The target is a DUF3303 domain-containing protein from an Actinomycetota bacterium, or possibly one domain of it. Its binding site is an almost entirely helical surface mixing charged and nonpolar side chains.

Target sequence: MLYMVVATHGPDTCAVFVEDIKQKVLAVGPRMEEIAKAHGVTMKGSWVGMVAHTTFMLMDAPSGHAVQDFVSEVELHSWNTVVMYPVETFHEAMQKIK

Starting antibody Fv: VH: EVQLVQSGAEVKKPGASVKVSCKASGYTFTRKAIYWVRQAPGQGLEWIGEIYPASGRSNFNEKFKSRATLTVDTSTSTAYLELSSLRSEDTAVYYCARLLFDLYWGQGTLVTVSS VL: DIQMTQSPSSLSASVGDRVTITCKASQNIDSSLAWFQQKPGKAPKGLIRSASYLESGVPSRFSGSGSGTDFTLTISSLQPEDFATYYCQQQYSAPGTFGQGTKVEIK

Modelled complex:
Amino acid sequence: MLYMVVATHGPDTCAVFVEDIKQKVLAVGPRMEEIAKAHGVTMKGSWVGMVAHTTFMLMDAPSGHAVQDFVSEVELHSWNTVVMYPVETFHEAMQKIK
Amino acid sequence: EVQLVQSGAEVKKPGASVKVSCKASGYTFTRKAIYWVRQAPGQGLEWIGEIYPASGRSNFNEKFKSRATLTVDTSTSTAYLELSSLRSEDTAVYYCARLLFDLYWGQGTLVTVSS
Amino acid sequence: DIQMTQSPSSLSASVGDRVTITCKASQNIDSSLAWFQQKPGKAPKGLIRSASYLESGVPSRFSGSGSGTDFTLTISSLQPEDFATYYCQQQYSAPGTFGQGTKVEIK
């Protein structure tokens, strides 16, 4: 199942400005996809709105709990508000309303 | 305080198996991977593998992949390394560790393989 | 697999000397490198993570630098308690490989 995971923080917890947060990002960033795979999560894409302090991650996972366990492992939730949206493609959604 | 406490020293014959335990405390066990590293006498550190307690999934050094098994028991917050078909060159101190965000090591477990 | 090559494999130095140990990765590992100190009969102790971040309780004479493939651990003024073997480890991808170690002996 696809999940759009949206992680949002403020300037006061941004890796660009806060050393402790930078260290969390440096520790896990290169390994993010490998750790995701260890949770049954496939990273389909990630996008960063740097000025907006928001990261968008499209994940394919067996459940919302698998996504939650992955987010906890990489400590993304310790410096972001994380919201998870079950999603499907527009074409998939259109098939369901027919 | 994070602690990783390992089982005691073991003496094994060639061809046997060994199972080393690593009991974790001071944190939520399922939230952090456990790494396994060994050190033969007078030698350097060698990464064996890692296990993710939440999923039970493991990654291995290719050298150990056919003989090593990593497991966890989340009810006791304990990780296990099992190494089979032991040889004399498997004589080493075996460590469990958390190495992603913090650098915590267990005290080590000496495994001696001798005939 | 990412290979980590340390140099020198051993060195002897006097108290007060500046000691430099290098670690070279076989490919780019960004800043995902840790340094450990190990004394005989003891578990390794973390010194530095993320190439340059000094672990709590580690004396300020220890410093790390580098990114990409070339990394350096520096002890600015060697002390008697710094007799040990030093290891680098890449934390960029599994397997998290170690350098072969550098033994530091005090004259």

The site spanned parts of Glu19 to His39 and Asp69 to Glu75. Antibody residues carry H: (heavy chain) or L: (light chain) and are numbered sequentially along each chain; unprefixed residues are the target's. Nothing was measured in the lab: all structures and outcomes were computed predictions. Each variant was made from, and compared with, the best design so far, called the working design.

The first variant combined H:Leu100→Ile and H:Phe101→Ala in CDR-H3. The leucine had grazed Ala27, Val28 and Ile35, while the phenylalanine lay against Lys24, Ala27, Val28, Val74 and Glu75. Predicted affinity fell, and no reliable pose emerged. Removing the ring plausibly emptied a largely nonpolar patch, though the edits were not separated.

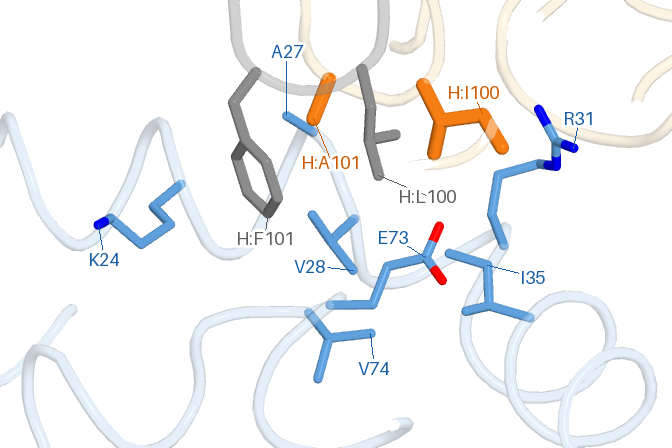
H:Leu100→Ile and H:Phe101→Ala near Ala27, Val28, Ile35 and Val74, with old side chains gray, new ones orange and target residues blue. The close-ups each come from a single predicted structure, whose polar contacts are dashed; some don't hold up in repeat predictions, and the text doesn't count them.

H:Leu100→Phe changed that lightly touching leucine alone. The variant was less likely to bind, by the model, and its placement was uncertain. The space beside Val28 and Ile35 may be too tight for a rigid ring.

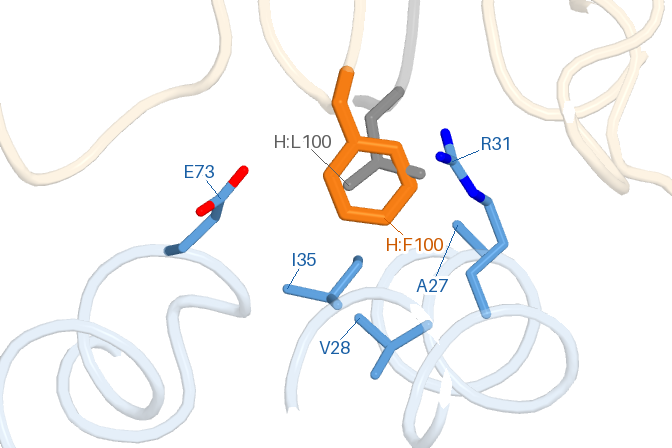
H:Leu100→Phe beside Ala27, Val28 and Ile35.

H:Ser55→Asp, L:Ser50→Arg and L:Tyr92→Asp came together. The serines had hydrogen-bonded to the Ala38 backbone and to Gln23, respectively, and the tyrosine had rested on Pro30. Predicted binding was greatly reduced, with no dependable pose. Any of the new charges could have disrupted these neutral contacts.

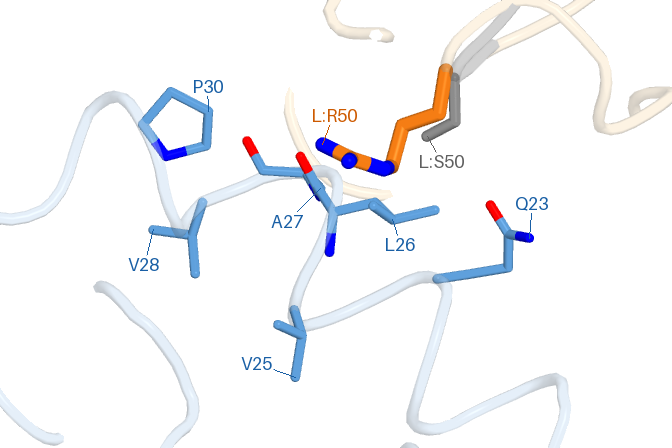
L:Ser50→Arg, laid onto the earlier design's pose, near Gln23, Leu26 and Ala27.

H:Lys32→Leu replaced a CDR-H1 lysine that salt-bridged Glu75 and hydrogen-bonded to the Glu73 backbone. Predicted binding was essentially unchanged, and the edit was not kept. Leucine only brushed both glutamates, but neighbouring H:Arg31 took over the salt bridge, probably offsetting the loss.

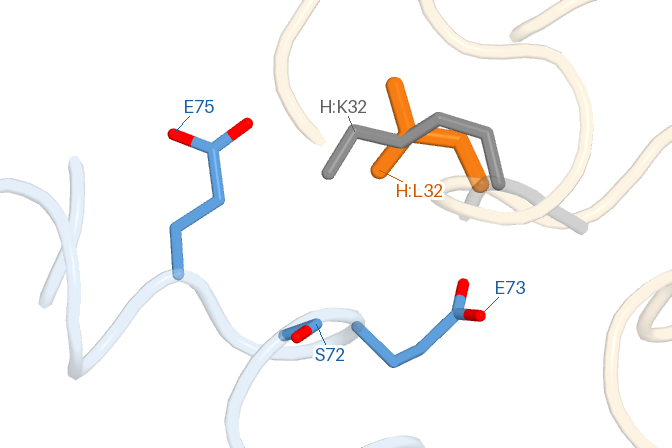
H:Lys32→Leu beside Glu73 and Glu75.

In CDR-L2, L:Ser50→Thr and L:Ser52→Asn altered the serine bonded to Gln23 and one with no steady contact. Predicted affinity rose, and this became the working design. Threonine kept the hydrogen bond and added packing on Leu26 and Ala27, while asparagine just reached Gln23; H:Arg31 lost its packing on Ser72. Threonine's extra methyl is a plausible contributor, but neither edit was tested alone.

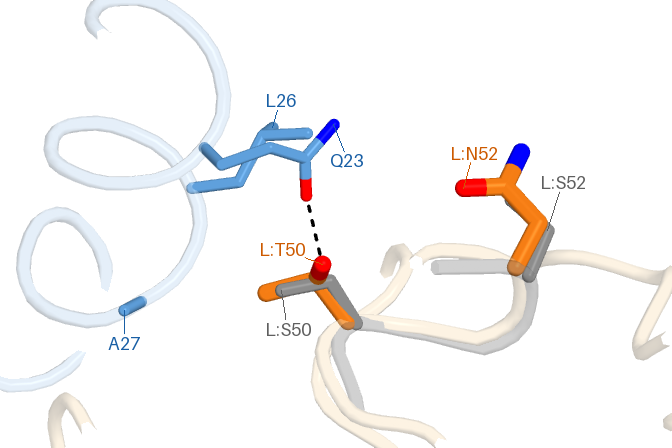
L:Ser50→Thr and L:Ser52→Asn near Gln23, Leu26 and Ala27.

L:Thr50→Gly and L:Tyr53→Arg replaced that threonine and a tyrosine that lay on Gln23 and hydrogen-bonded to Asp20. The pair was predicted to bind much more weakly and could not be placed confidently. Losing both hydroxyls and the ring may have cost the loop its hold on this helix.

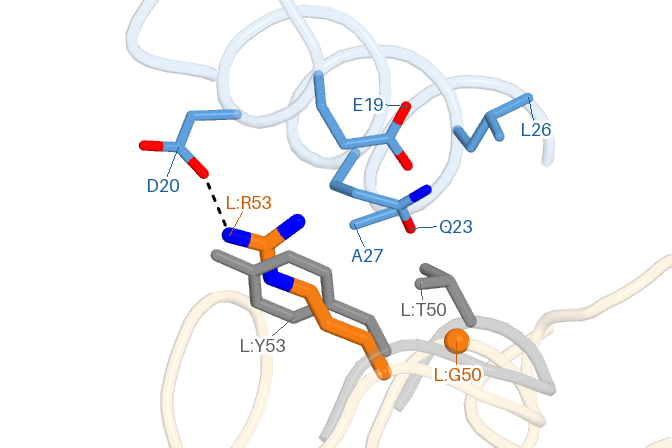
L:Thr50→Gly and L:Tyr53→Arg near Asp20, Gln23 and Leu26.

H:Leu100→Arg was paired with L:Ala94→Pro. The leucine now packed against Ile35, and the alanine's backbone hydrogen-bonded to Glu34. Predicted affinity fell sharply, leaving no trustworthy pose. Arginine would bring charge into nonpolar surroundings, and proline has no backbone NH to donate, so either could be responsible.

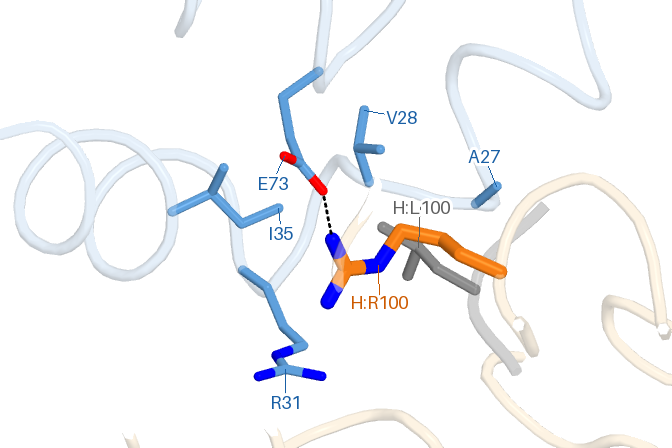
H:Leu100→Arg near Val28, Arg31 and Ile35.

H:Lys32→Asp reversed the charge of the lysine that engaged Glu73 and Glu75. Predicted binding was reduced. The aspartate sat near Glu73, the Glu75 salt bridge was gone, and H:Glu50 came close to Glu34. Repulsion between acids likely explains why aspartate fared worse here than neutral leucine had.

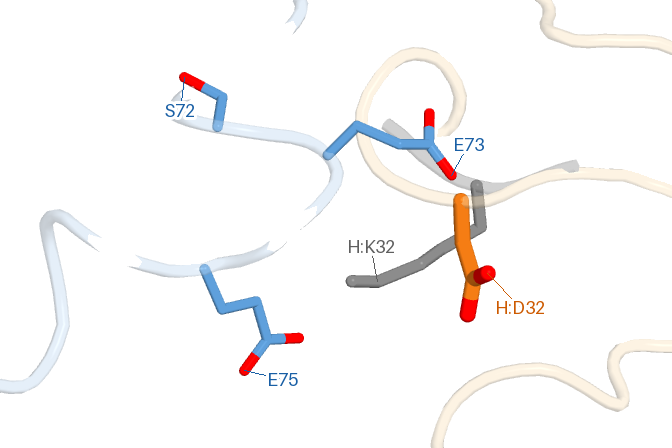
H:Lys32→Asp beside Glu73 and Glu75.

L:Tyr53→Leu, on its own, swapped the tyrosine contacting Asp20 and Gln23. By the model, this variant was far less likely to bind, and its pose was unresolved. Leucine probably could not match the reach or flat face of the hydroxyl-bearing ring.

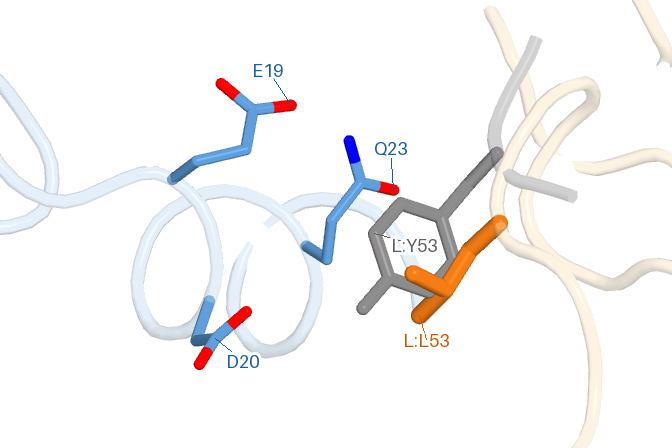
L:Tyr53→Leu near Glu19, Asp20 and Gln23.

H:Ala33→Val, H:Glu50→Ile and H:Phe101→Glu altered a residue whose backbone bonded to Glu73, the salt-bridge partner of Arg31, and the ring on Val28 and Val74. Predicted binding dropped steeply, without a credible pose. Losing the ion pair or putting an acid on the nonpolar patch might each suffice.

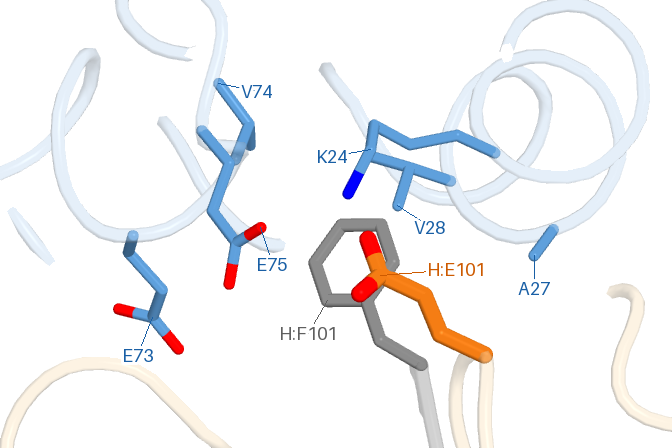
H:Phe101→Glu among Lys24, Val28, Val74 and Glu75.

H:Arg31→Asn, H:Lys32→Arg and L:Asp30→Leu were tried together. The arginine had grazed Glu73, the lysine had bonded to Glu73 and Glu75, and the aspartate had skimmed Pro30. Predicted binding improved, and all three edits entered the working design.

H:Arg32 kept the Glu75 salt bridge despite nearing Lys24, while H:Asn31 and L:Leu30 barely met Glu75 and Pro30, respectively. H:Tyr52 traded Ala38 for His39 and gained a hydrogen bond to the Glu73 backbone. H:Ala33 lost its bond to Glu73, H:Ala54 left Asp69, and H:Glu50 approached Glu73. The heavy chain apparently settled differently, but no single edit can be credited.

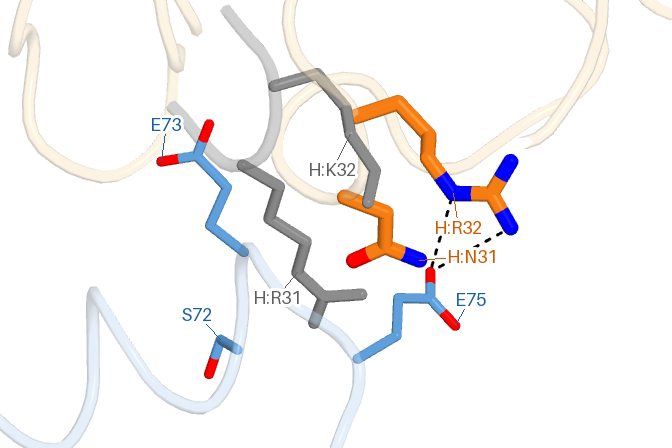
H:Arg31→Asn and H:Lys32→Arg near Ser72, Glu73 and Glu75.

H:Phe101→Trp and L:Tyr92→Glu changed the rings resting on the Val28 patch and on Pro30. Predicted affinity fell a long way, and no convincing pose was found. Tryptophan may have been too bulky, or glutamate a poor cover for proline.

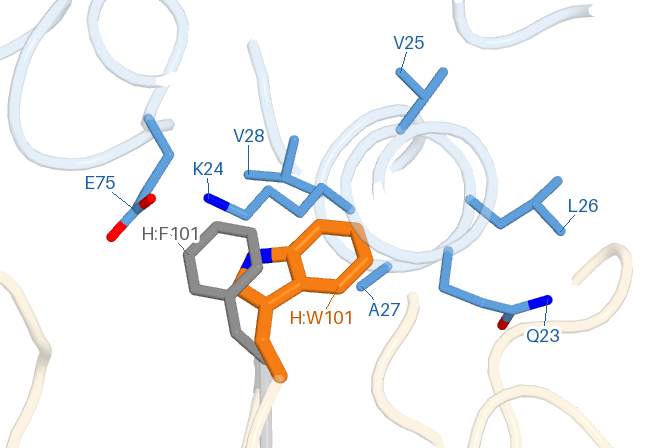
H:Phe101→Trp, laid onto the earlier design's pose, near Lys24, Ala27 and Val28.

L:Ser32→Asp replaced a CDR-L1 serine in light contact with Leu26 and Pro30. The variant was much less likely to bind, by the model, with no settled placement. A carboxylate there would probably shed water without finding a charged partner.

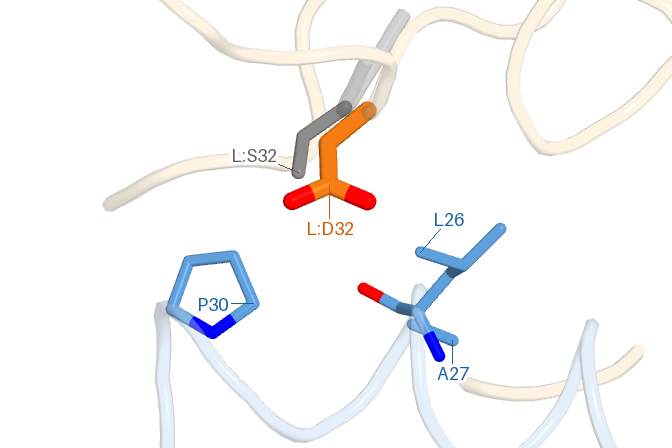
L:Ser32→Asp near Leu26, Ala27 and Pro30.

H:Arg32→Lys accompanied L:Tyr53→Leu. The arginine had paired with Glu75, and the tyrosine now lay on Glu19 and Gln23. Predicted binding was greatly reduced. Lysine preserved the salt bridge and H:Leu100 gained packing on Val28, but L:Leu53 reached only Gln23. Since that leucine had also been costly alone, the missing tyrosine is the likelier cause.

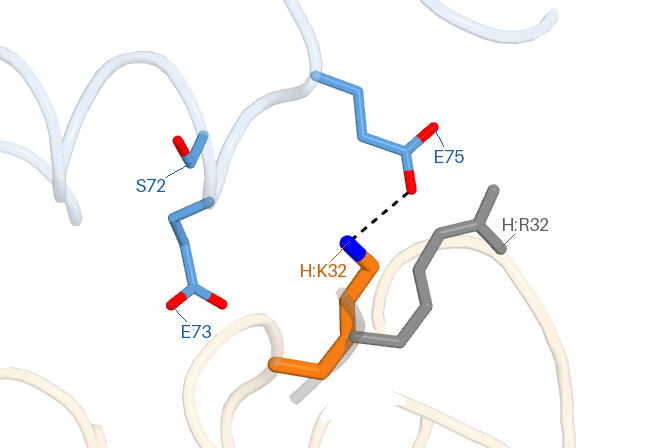
H:Arg32→Lys beside Glu73 and Glu75.

H:Asn59→Gly removed a CDR-H2 side chain that lightly touched Arg31 and Glu34. The variant was predicted to bind more tightly and became the working design. Glycine made no steady contact; H:Leu100 gained packing on Val28, and H:Tyr35 lost its hydrogen bond to Arg31. Extra room or flexibility may have helped, though the contacts do not clearly explain the gain.

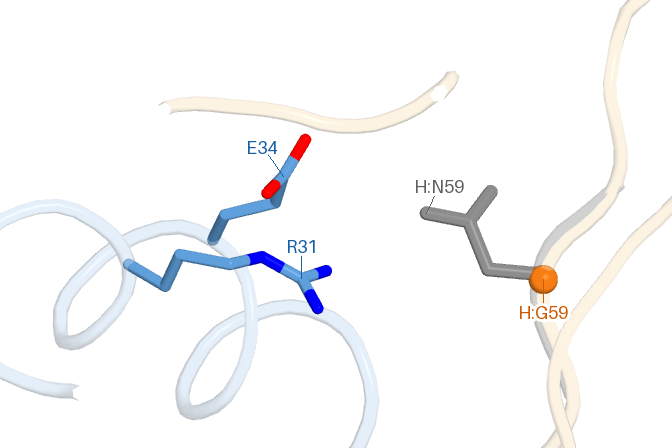
H:Asn59→Gly near Arg31 and Glu34.

L:Gln91→Glu charged a CDR-L3 residue that only grazed Arg31. Predicted affinity fell markedly. The glutamate formed no salt bridge, and although H:Tyr35 regained its bond to Arg31, H:Tyr52 lost His39 and its Glu73 hydrogen bond, and H:Leu100 lost Val28. An unpaired charge may have unsettled the heavy-chain loops.

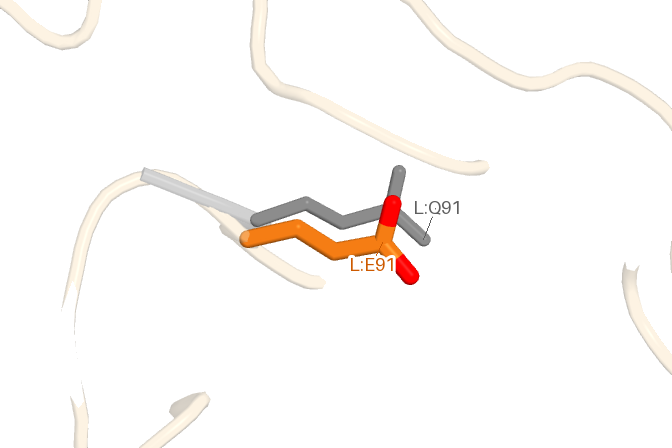
L:Gln91→Glu, with no target residue close enough to be drawn.

L:Arg49→Phe replaced a framework arginine that brushed Gln23. This variant was predicted to bind far more weakly. Phenylalanine touched Gln23 just as lightly, and H:Leu100 lost its packing on Val28. So small a change hardly explains the drop; the arginine might support nearby loops.

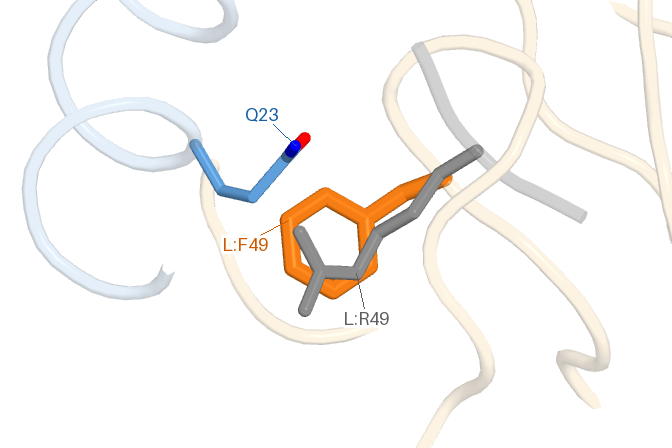
L:Arg49→Phe near Gln23.

The best design overall carried H:Arg31→Asn, H:Lys32→Arg, H:Asn59→Gly, L:Asp30→Leu, L:Ser50→Thr and L:Ser52→Asn. It was predicted to bind far more tightly than the start, with a confidently modelled interface.

Final sequence: VH: EVQLVQSGAEVKKPGASVKVSCKASGYTFTNRAIYWVRQAPGQGLEWIGEIYPASGRSGFNEKFKSRATLTVDTSTSTAYLELSSLRSEDTAVYYCARLLFDLYWGQGTLVTVSS VL: DIQMTQSPSSLSASVGDRVTITCKASQNILSSLAWFQQKPGKAPKGLIRTANYLESGVPSRFSGSGSGTDFTLTISSLQPEDFATYYCQQQYSAPGTFGQGTKVEIK

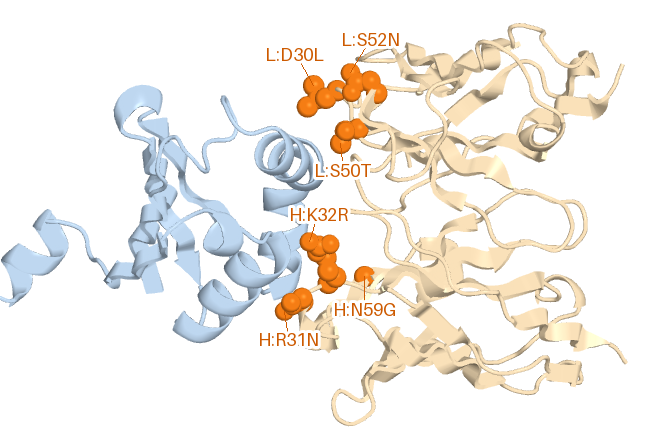
The final complex, with the target pale blue, the binder pale orange and side chains that differ from the start as orange spheres.

The predictions favored a nonpolar centre with moderately sized side chains: H:Leu100 on Val28, and H:Phe101 across Lys24, Ala27, Val28, Val74 and Glu75. Around Gln23 they favored a small hydrogen-bonding residue that also packs, L:Thr50, alongside the ring of L:Tyr53. Complementary charges completed the site, with H:Arg32 meeting Glu75, H:Glu50 meeting Arg31 and H:Arg57 meeting Glu73. H:Tyr52 bonded to the Ser72 and Glu73 backbone, L:Tyr92 covered Pro30, and the L:Ala94 backbone held Glu34, though these were never changed alone. Glycine was preferred to asparagine at H:59.

The predictions argued against acids at H:32, L:32 and L:91, phenylalanine at H:100 or L:49, and leucine at L:53. Every variant replacing H:Phe101 or L:Tyr92 also lost ground, always alongside other edits. Even residues that hardly touched the target could matter greatly to predicted binding.